Client: The target is a cupin type-2 domain-containing protein from the PVC group.

Target sequence: MKNKFLLIGLFAATSLFSEETWVHPHDDMKQYSMHGNFQKGLATKSMGAKEFEVWRASIAVGSKTPLHVHETEEVFIVLKGKIHAVVGDQEFDCIAPATLICPANIPHQLINIGDEPTDQILVLGVDSKIHNMNGDEMKLPWRE

Starting minibinder: MSDFSPSEREAIAAMVRISNLQRAGDLEEARRLAREQARRPGEEPYAKMFDFMGEQVEEQEAAQ

Predicted starting complex, target first:
């Protein structure tokens, strides 16, 4: 009696979720590093995201991102640290906790001006291509 | 603070203007400016990026 209910309920739930993973624990995610920039793909196209990608990033003390361009709007949710942001022809300090909205196709660069590593969550379009200033597409390993 | 060359600053300003026009829905002017910038003397290091921006606008125009 109890076994039949457990088998039916488990059967339906297991069948639906066995080929598709909806929960992605952060501790299992690979961290990538390039020149003091640390990145994790929290929700990416390759993980099954259909509309948005979400990344977690950290910039080491004294480090900065390259100047680059995203094809879609990018939202930075800054949880820790002090960031000097260059966004197009404007510059300003983004001190945690803060949100920065960078419009599509506007060049930007983030510079850690604090005394600790930064911590931010990034949200962008799932199909956003990212280019350096000369127009070469940047291949980012955490998106694979 | 930032240490961009005059050429980089000019390219950044042009990209900002193209992006603003595109987001405002002025696709004809966004396309014209992007393609003009790609051919401007002194902008050769950025020409490929301006052409990508122009191509993106043209795809958006065709989808309307």
């Amino acid at each position: 009696m109890k076994n039949k209910f457990l088998l039916i309920g488990l059967f339906a739930a297991t069948s639906l979720f066995s080929e598709e993973t909806w929960v992605h624990p952060h501790d299992d995610m690979k961290q990538y590093s390039m020149h003091g920039n640390f990145q994790k793909g929290l929700a990416t196209k390759s993980m099954g995201a259909k509309e948005f990608e979400v990344w977690r990033a950290s910039i080491a003390v004294g480090s900065k991102t390259p100047l680059h361009v995203h094809e879609t709007e990018e939202v930075f949710i800054v949880l820790k640290g002090k960031i000097h942001a260059v966004v197009g022809d404007q510059e300003f300090d983004c001190i945690a906790p803060a949100t920065l909205i960078c419009p599509a196709n506007i060049p930007h660069q983030l510079i850690n001006i604090g005394d600790e590593p930064t911590d931010q969550i990034l949200v962008l379009g799932v199909d956003s291509k990212i280019h350096n200033m000369n127009g070469d597409e940047m291949k980012l390993p955490w998106r694979e | 603070m930032s240490d961009f060359s005059p050429s980089e600053r000019e390219a950044i300003a042009a990209m900002v203007r193209i992006s603003n026009l595109q987001r405002a829905g002025d696709l004809e002017e966004a396309r014209r400016l992007a393609r003009e910038q790609a051919r401007r003397p002194g902008e050769e290091p950025y020409a490929k990026m301006f052409d990508f921006m122009g191509e993106q606008v043209e795809e958006q125009e065709a989808a309307q």

Consultant: Every structure and binding outcome here is predicted by computation rather than measured.

Client: Is the binder with E59→R predicted to be stronger or weaker than the starting design?

Consultant: Stronger, so it becomes the incumbent. On binder helix 3, E59 has no lasting contact, whereas arginine forms a salt bridge with target E71. Trading a like charge for an opposite one probably explains the gain. Binder Q22 also picks up a hydrogen bond to target N105.

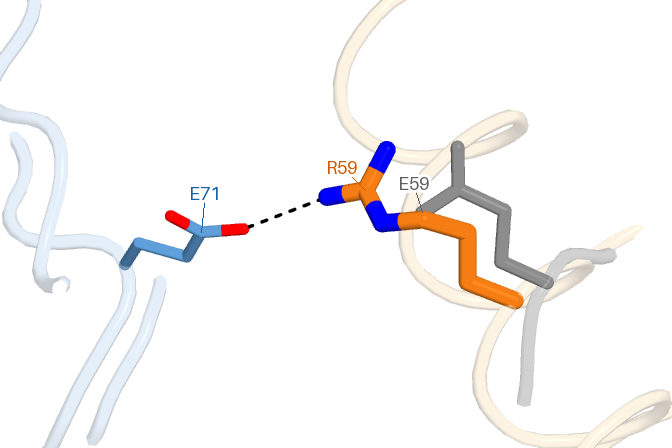
E59→R beside target E71, with the old side chain gray, the new one orange and the target blue. Dashes in these pictures mark polar contacts in a single prediction; a bond that most other predictions lack is treated as absent in the text.

Client: What is the predicted verdict on Q22→M: tighter, looser or the same?

Consultant: About the same, so Q22 stays. This helix 1 glutamine hydrogen-bonds to target N105, which methionine only grazes. Binder Q56 also loses its bond to the backbone of target E71. Neither bond seems essential in this setting.

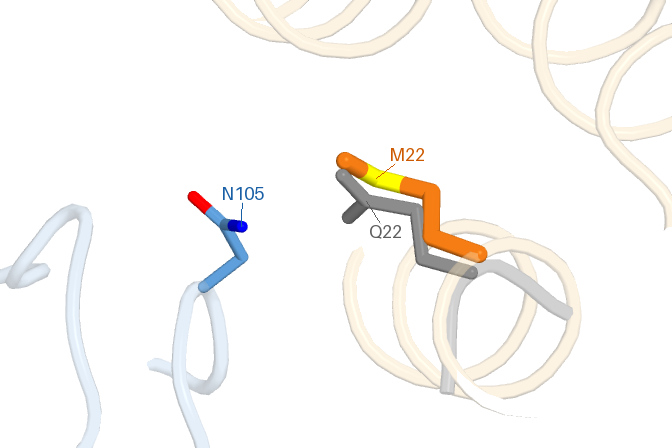
Q22→M beside target N105.

Client: Is the candidate with F52→L and M53→H expected to bind more strongly than the incumbent?

Consultant: Yes, and both mutations carry forward. On helix 3, leucine keeps phenylalanine's contact with target H131 and adds G135, while histidine rests against target N105 as methionine does. Binder E8 also meets target L67. The smaller leucine may fit more comfortably, but the two contributions cannot be separated.

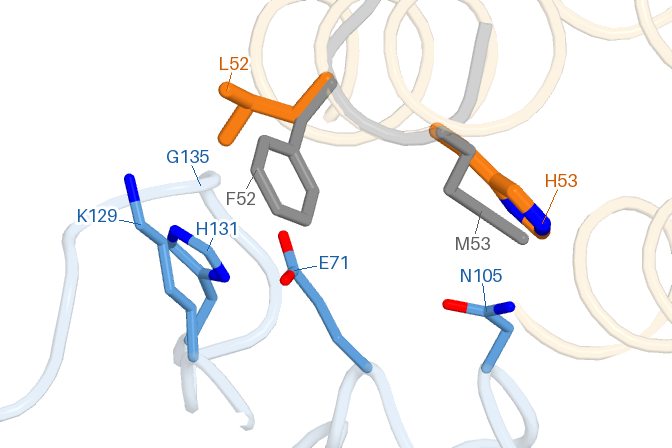
F52→L and M53→H with target N105, H131 and G135.

Client: Do S19→N and L52→A make a stronger or weaker predicted binder?

Consultant: Far weaker, and both are dropped. In the incumbent, S19 on helix 1 hydrogen-bonds to the backbone of target A104 and nestles against N105 and I106, while binder L52 covers target H131 and G135. The candidate cannot be placed reliably, so its contacts are unknown. Asparagine might crowd a tight spot while alanine removes packing.

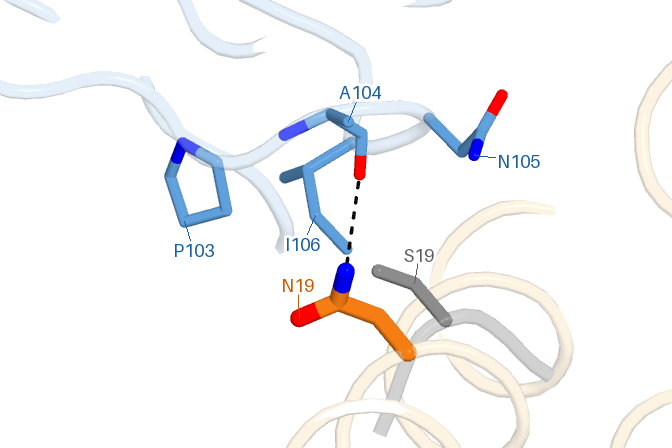
S19→N with target P103, A104, N105 and I106.

Client: For S19→G alone, is modelled binding tighter, looser or the same?

Consultant: Looser, so serine stays. Glycine has no hydroxyl to bond to target A104 and only brushes I106. Binder V16 gains contact with target I106, while binder E8 leaves target L67. The added packing apparently fails to replace what serine supplies in this background.

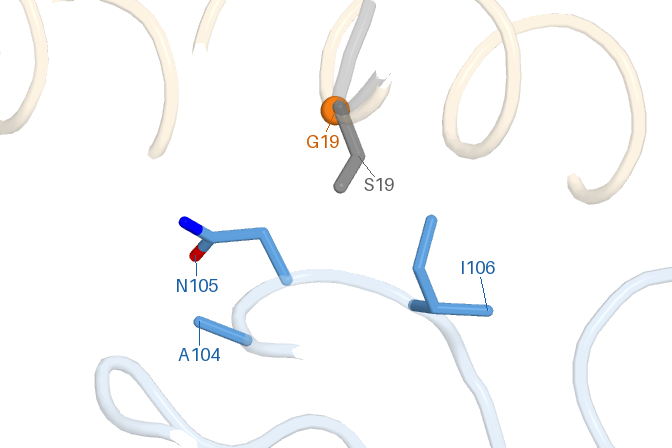
S19→G with target A104, N105 and I106.

Client: Is M15→H with M49→R predicted to beat the incumbent?

Consultant: No, it is weaker and is set aside. On helix 1, M15 lies against target P107 and M133; histidine keeps only P107. On helix 3, arginine retains M49's contacts with target H131 and G135, adds V69 and hydrogen-bonds to N105. However, binder S19 and Q22 lose their hold on N105. Lost nonpolar packing and displaced neighbours may outweigh the additions, which include binder M1 meeting target I111.

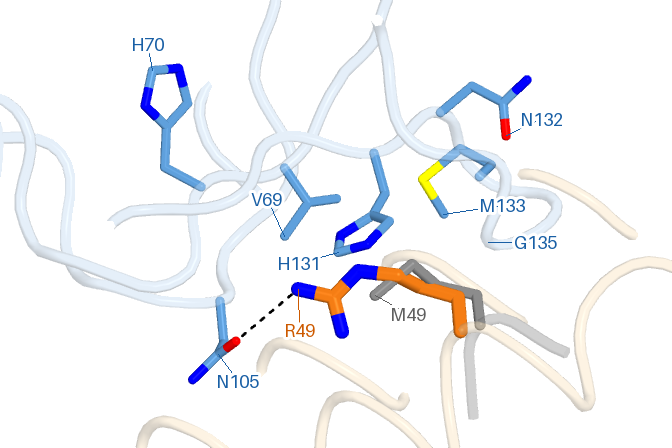
M49→R with target V69, N105, H131 and G135.

Client: Does M49→Q with H53→K come out stronger or weaker in the predictions?

Consultant: Weaker, so neither is kept. Glutamine bonds to the backbone of target N132 and keeps G135, but gives up H131. Lysine adds a hydrogen bond to the existing contact with target N105. Meanwhile, binder M15 leaves target M133, and binder S19 switches its backbone partner from target A104 to N105. The new hydrogen bonds seem poor compensation for the lost packing.

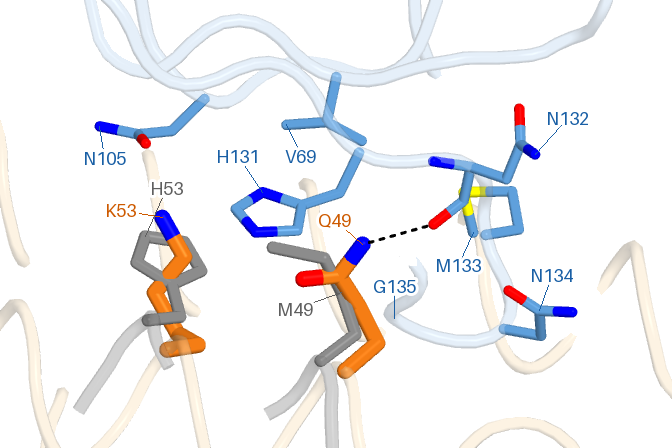
M49→Q and H53→K with target N105, H131, N132 and G135.

Client: What is the computed verdict on M1→E, S2→D, R23→P and M49→Q together?

Consultant: Much looser, and the incumbent stands. The binder's first two residues lose their faint contacts with target H84, V86 and E91, and proline loses R23's contact with target P103. Glutamine touches target V69 instead of H131 and G135. Proline may distort helix 1, and target E91 may repel the new acids, but no single mutation can be blamed.

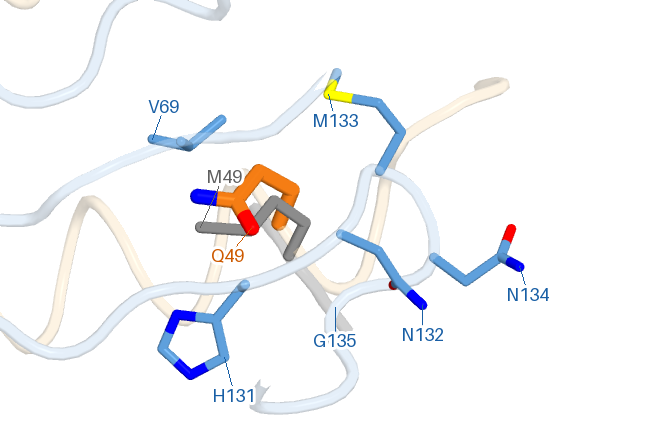
M49→Q with target V69, H131 and G135.

Client: Is a candidate combining S19→G, Q22→M, E43→M and L52→K a stronger predicted binder?

Consultant: Yes, stronger, and all four enter the incumbent. Glycine gives up serine's hydrogen bond and only skims target A104, N105 and I106. Binder M22 packs against target N105 in place of glutamine's hydrogen bond. Lysine keeps target H131 but loses G135, and binder loop position 43 has no stable contact either way. Binder V16 and Q56 gain packing against target I106 and E71, respectively.

Alone, S19→G is unfavorable and Q22→M neutral, so context matters. Perhaps glycine lets helix 1 settle differently in this company, but the contacts do not clearly explain the gain.

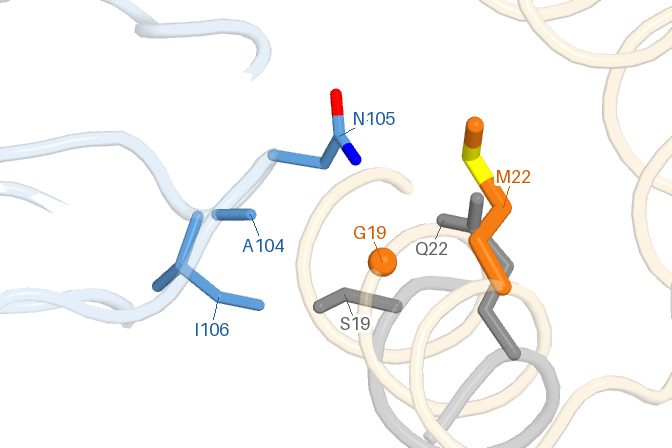
S19→G and Q22→M with target A104, N105 and I106.

Client: Should we expect Q56→N to bind more strongly or more weakly?

Consultant: Neither; it is about on par, and Q56 stays. The shorter amide on helix 3 still touches target E71 and hydrogen-bonds to N105, but loses the bond to E71's backbone. Binder H53 gains a bond to the backbone of target N105, possibly offsetting that loss.

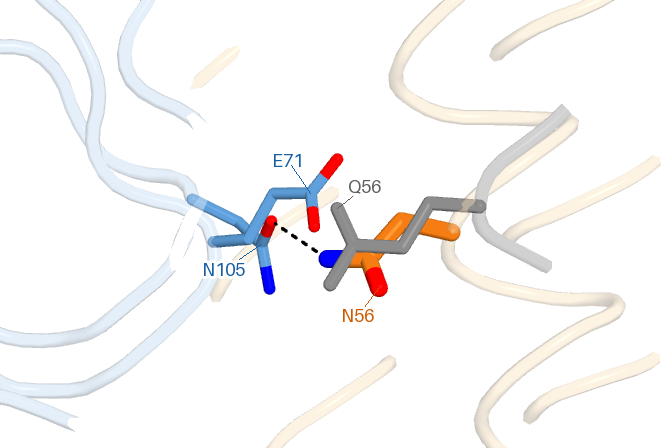
Q56→N with target E71 and N105.

Client: And H53→K by itself: predicted tighter, looser or the same?

Consultant: Looser, so histidine is retained. It only grazes target V69 and N105, whereas lysine both packs against N105 and hydrogen-bonds to it. Yet binder M15 loses target M133, and binder M49 loses target V69 and H131. The local gain appears to come at the expense of packing elsewhere.

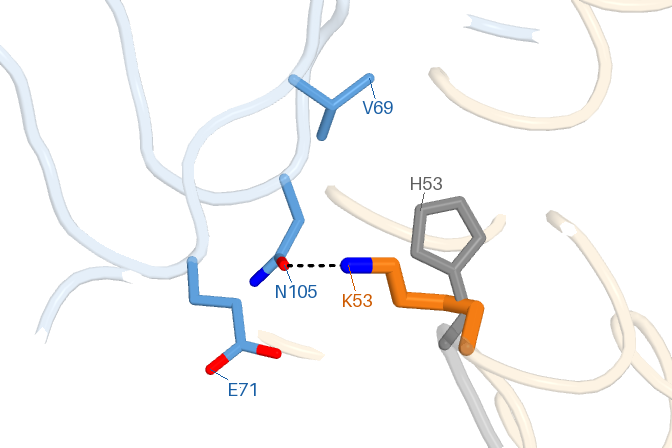
H53→K with target V69, E71 and N105.

Client: Does K48→R give a stronger binder in the model?

Consultant: No, an equivalent one, and K48 remains. Both side chains reach from helix 3 to target G135, but arginine lacks lysine's salt bridge with target D136. That suggests this particular bridge contributes little.

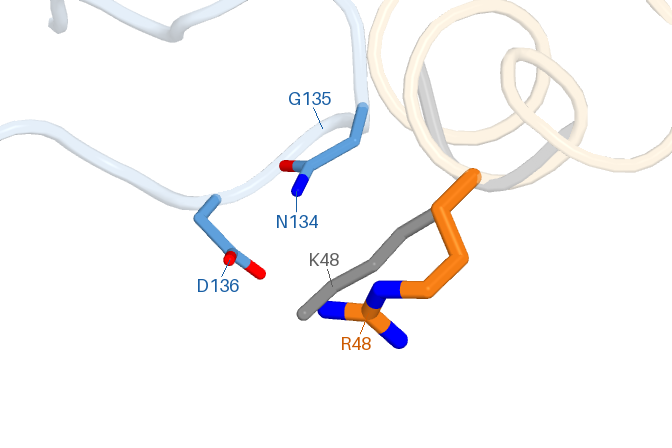
K48→R with target N134, G135 and D136.

Client: Is the candidate with I12→E, M15→L, V16→R and M49→K predicted to be stronger or weaker?

Consultant: Far weaker, and it is discarded. In the incumbent, I12, M15 and V16 form a nonpolar face on helix 1 that covers target L67, G88, I106, P107 and M133. Binder M49 covers target V69, H131 and G135. No trustworthy bound arrangement emerges for the candidate. Putting three charges on this largely nonpolar surface is the likely problem, since burying a charge strips away its water; leucine's own effect is unknown.

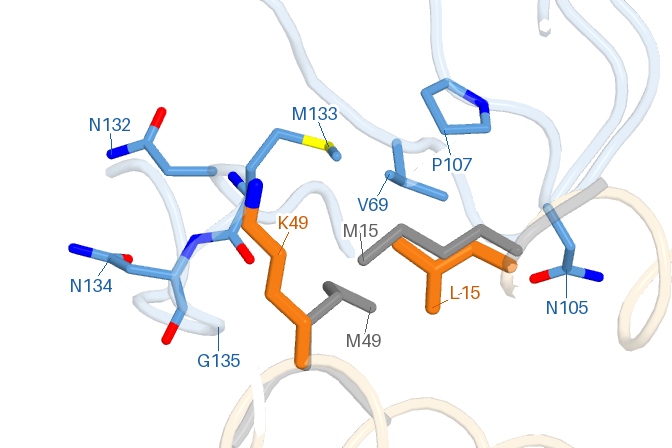
M49→K and M15→L, laid onto the incumbent's pose, with target V69, P107, M133 and G135.

Client: What verdict do the predictions give M49→S with H53→I?

Consultant: Looser, so neither carries forward. Serine hydrogen-bonds to target H131 but gives up methionine's spread across V69, H131 and G135. Isoleucine swaps histidine's faint contacts for a glancing one with target H131. Serine may be too short to fill the space, though the paired change leaves that uncertain.

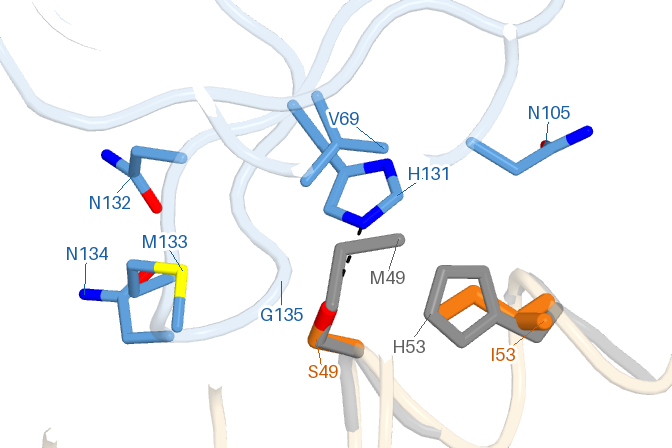
M49→S and H53→I with target V69, N105, H131 and G135.

Client: Is E8→M expected to strengthen binding?

Consultant: No, it is equivalent, and E8 stays. This helix 1 glutamate hardly reaches target L67, while methionine lies against both L67 and M133. The contacts do not explain why the extra packing brings no benefit.

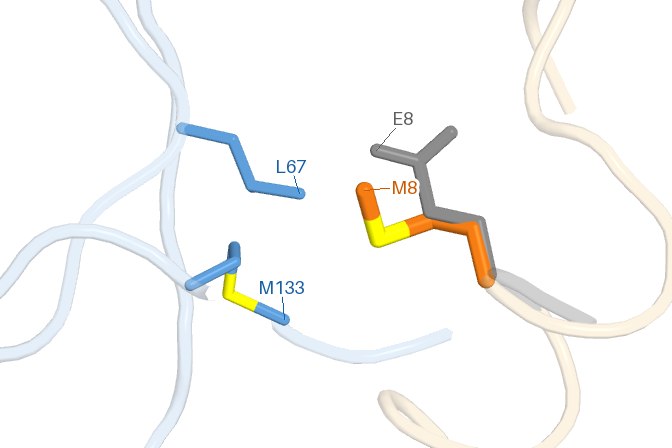
E8→M with target L67 and M133.

Client: Do M22→Q, K52→F, H53→M and R59→E, all starting residues, make modelled binding stronger or weaker?

Consultant: Far weaker, so the incumbent holds. Glutamine regains its hydrogen bond to target N105, phenylalanine covers target H131 and G135, and methionine scarcely meets N105. Binder R23 adds contacts with target A104 and I106, but glutamate loses the salt bridge to target E71. Given the result for E59→R alone, that loss probably explains part of the drop.

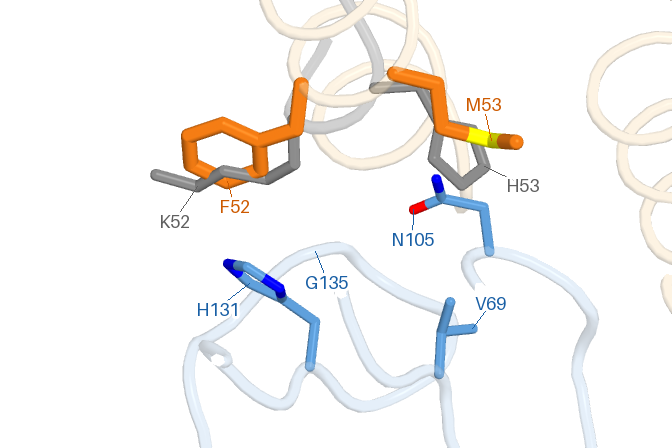
K52→F and H53→M with target V69, N105, H131 and G135.

Client: For I12→V, G19→S, R23→G and K52→I, is the prediction tighter, looser or the same?

Consultant: Looser, and none is adopted. Valine keeps target G88 but trades L67 for P107, and glycine loses R23's contact with target P103. Serine recovers its bond to target A104, and isoleucine adds target G135 to H131, yet binder M22 leaves target N105. Lost packing or glycine's weakening of the helix could be responsible.

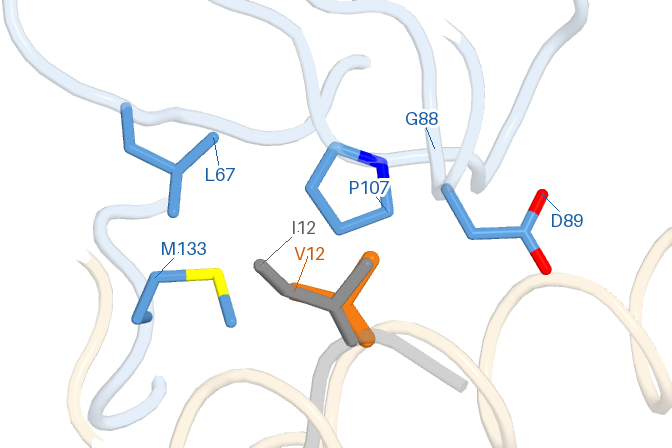
I12→V with target L67, G88 and P107.

Client: Which design is best overall?

Consultant: The incumbent, carrying S19→G, Q22→M, E43→M, F52→K, M53→H and E59→R relative to the start. It is predicted to bind far better than the starting design, with a confidently modelled interface.

Final sequence: MSDFSPSEREAIAAMVRIGNLMRAGDLEEARRLAREQARRPGMEPYAKMFDKHGEQVERQEAAQ

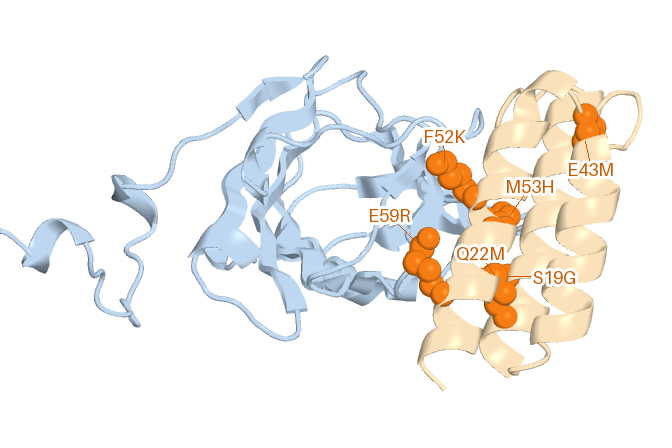
The final complex, with the target pale blue, the binder pale orange and side chains that differ from the start as orange spheres.

Client: What does this target want from a binder?

Consultant: The predictions favor nonpolar packing supported by a few polar contacts. Binder F4, I12, M15 and V16 supply hydrophobic side chains for target L67, V86, G88, I106, P107 and M133. Binder Y46 also meets M133, while M49 spans target V69, H131 and G135. Every candidate with a polar or charged replacement for M49 fares worse, although each carries other mutations too.

The clearest single gain is arginine at binder position 59, opposite target E71. Nearby, position 56 accepts either amide to reach target E71 and N105, and position 53 favors histidine over lysine. Position 19 appears to suit a small residue, with glycine favored only alongside M22, M43 and K52. Leucine and lysine at 52 both keep contact with target H131 in improved candidates.

The predictions argue against charges on the nonpolar face, an acid facing target E71 and, less certainly, proline or glycine in place of binder R23. They also disfavor gaining a hydrogen bond at the cost of packing by binder M15 and M49.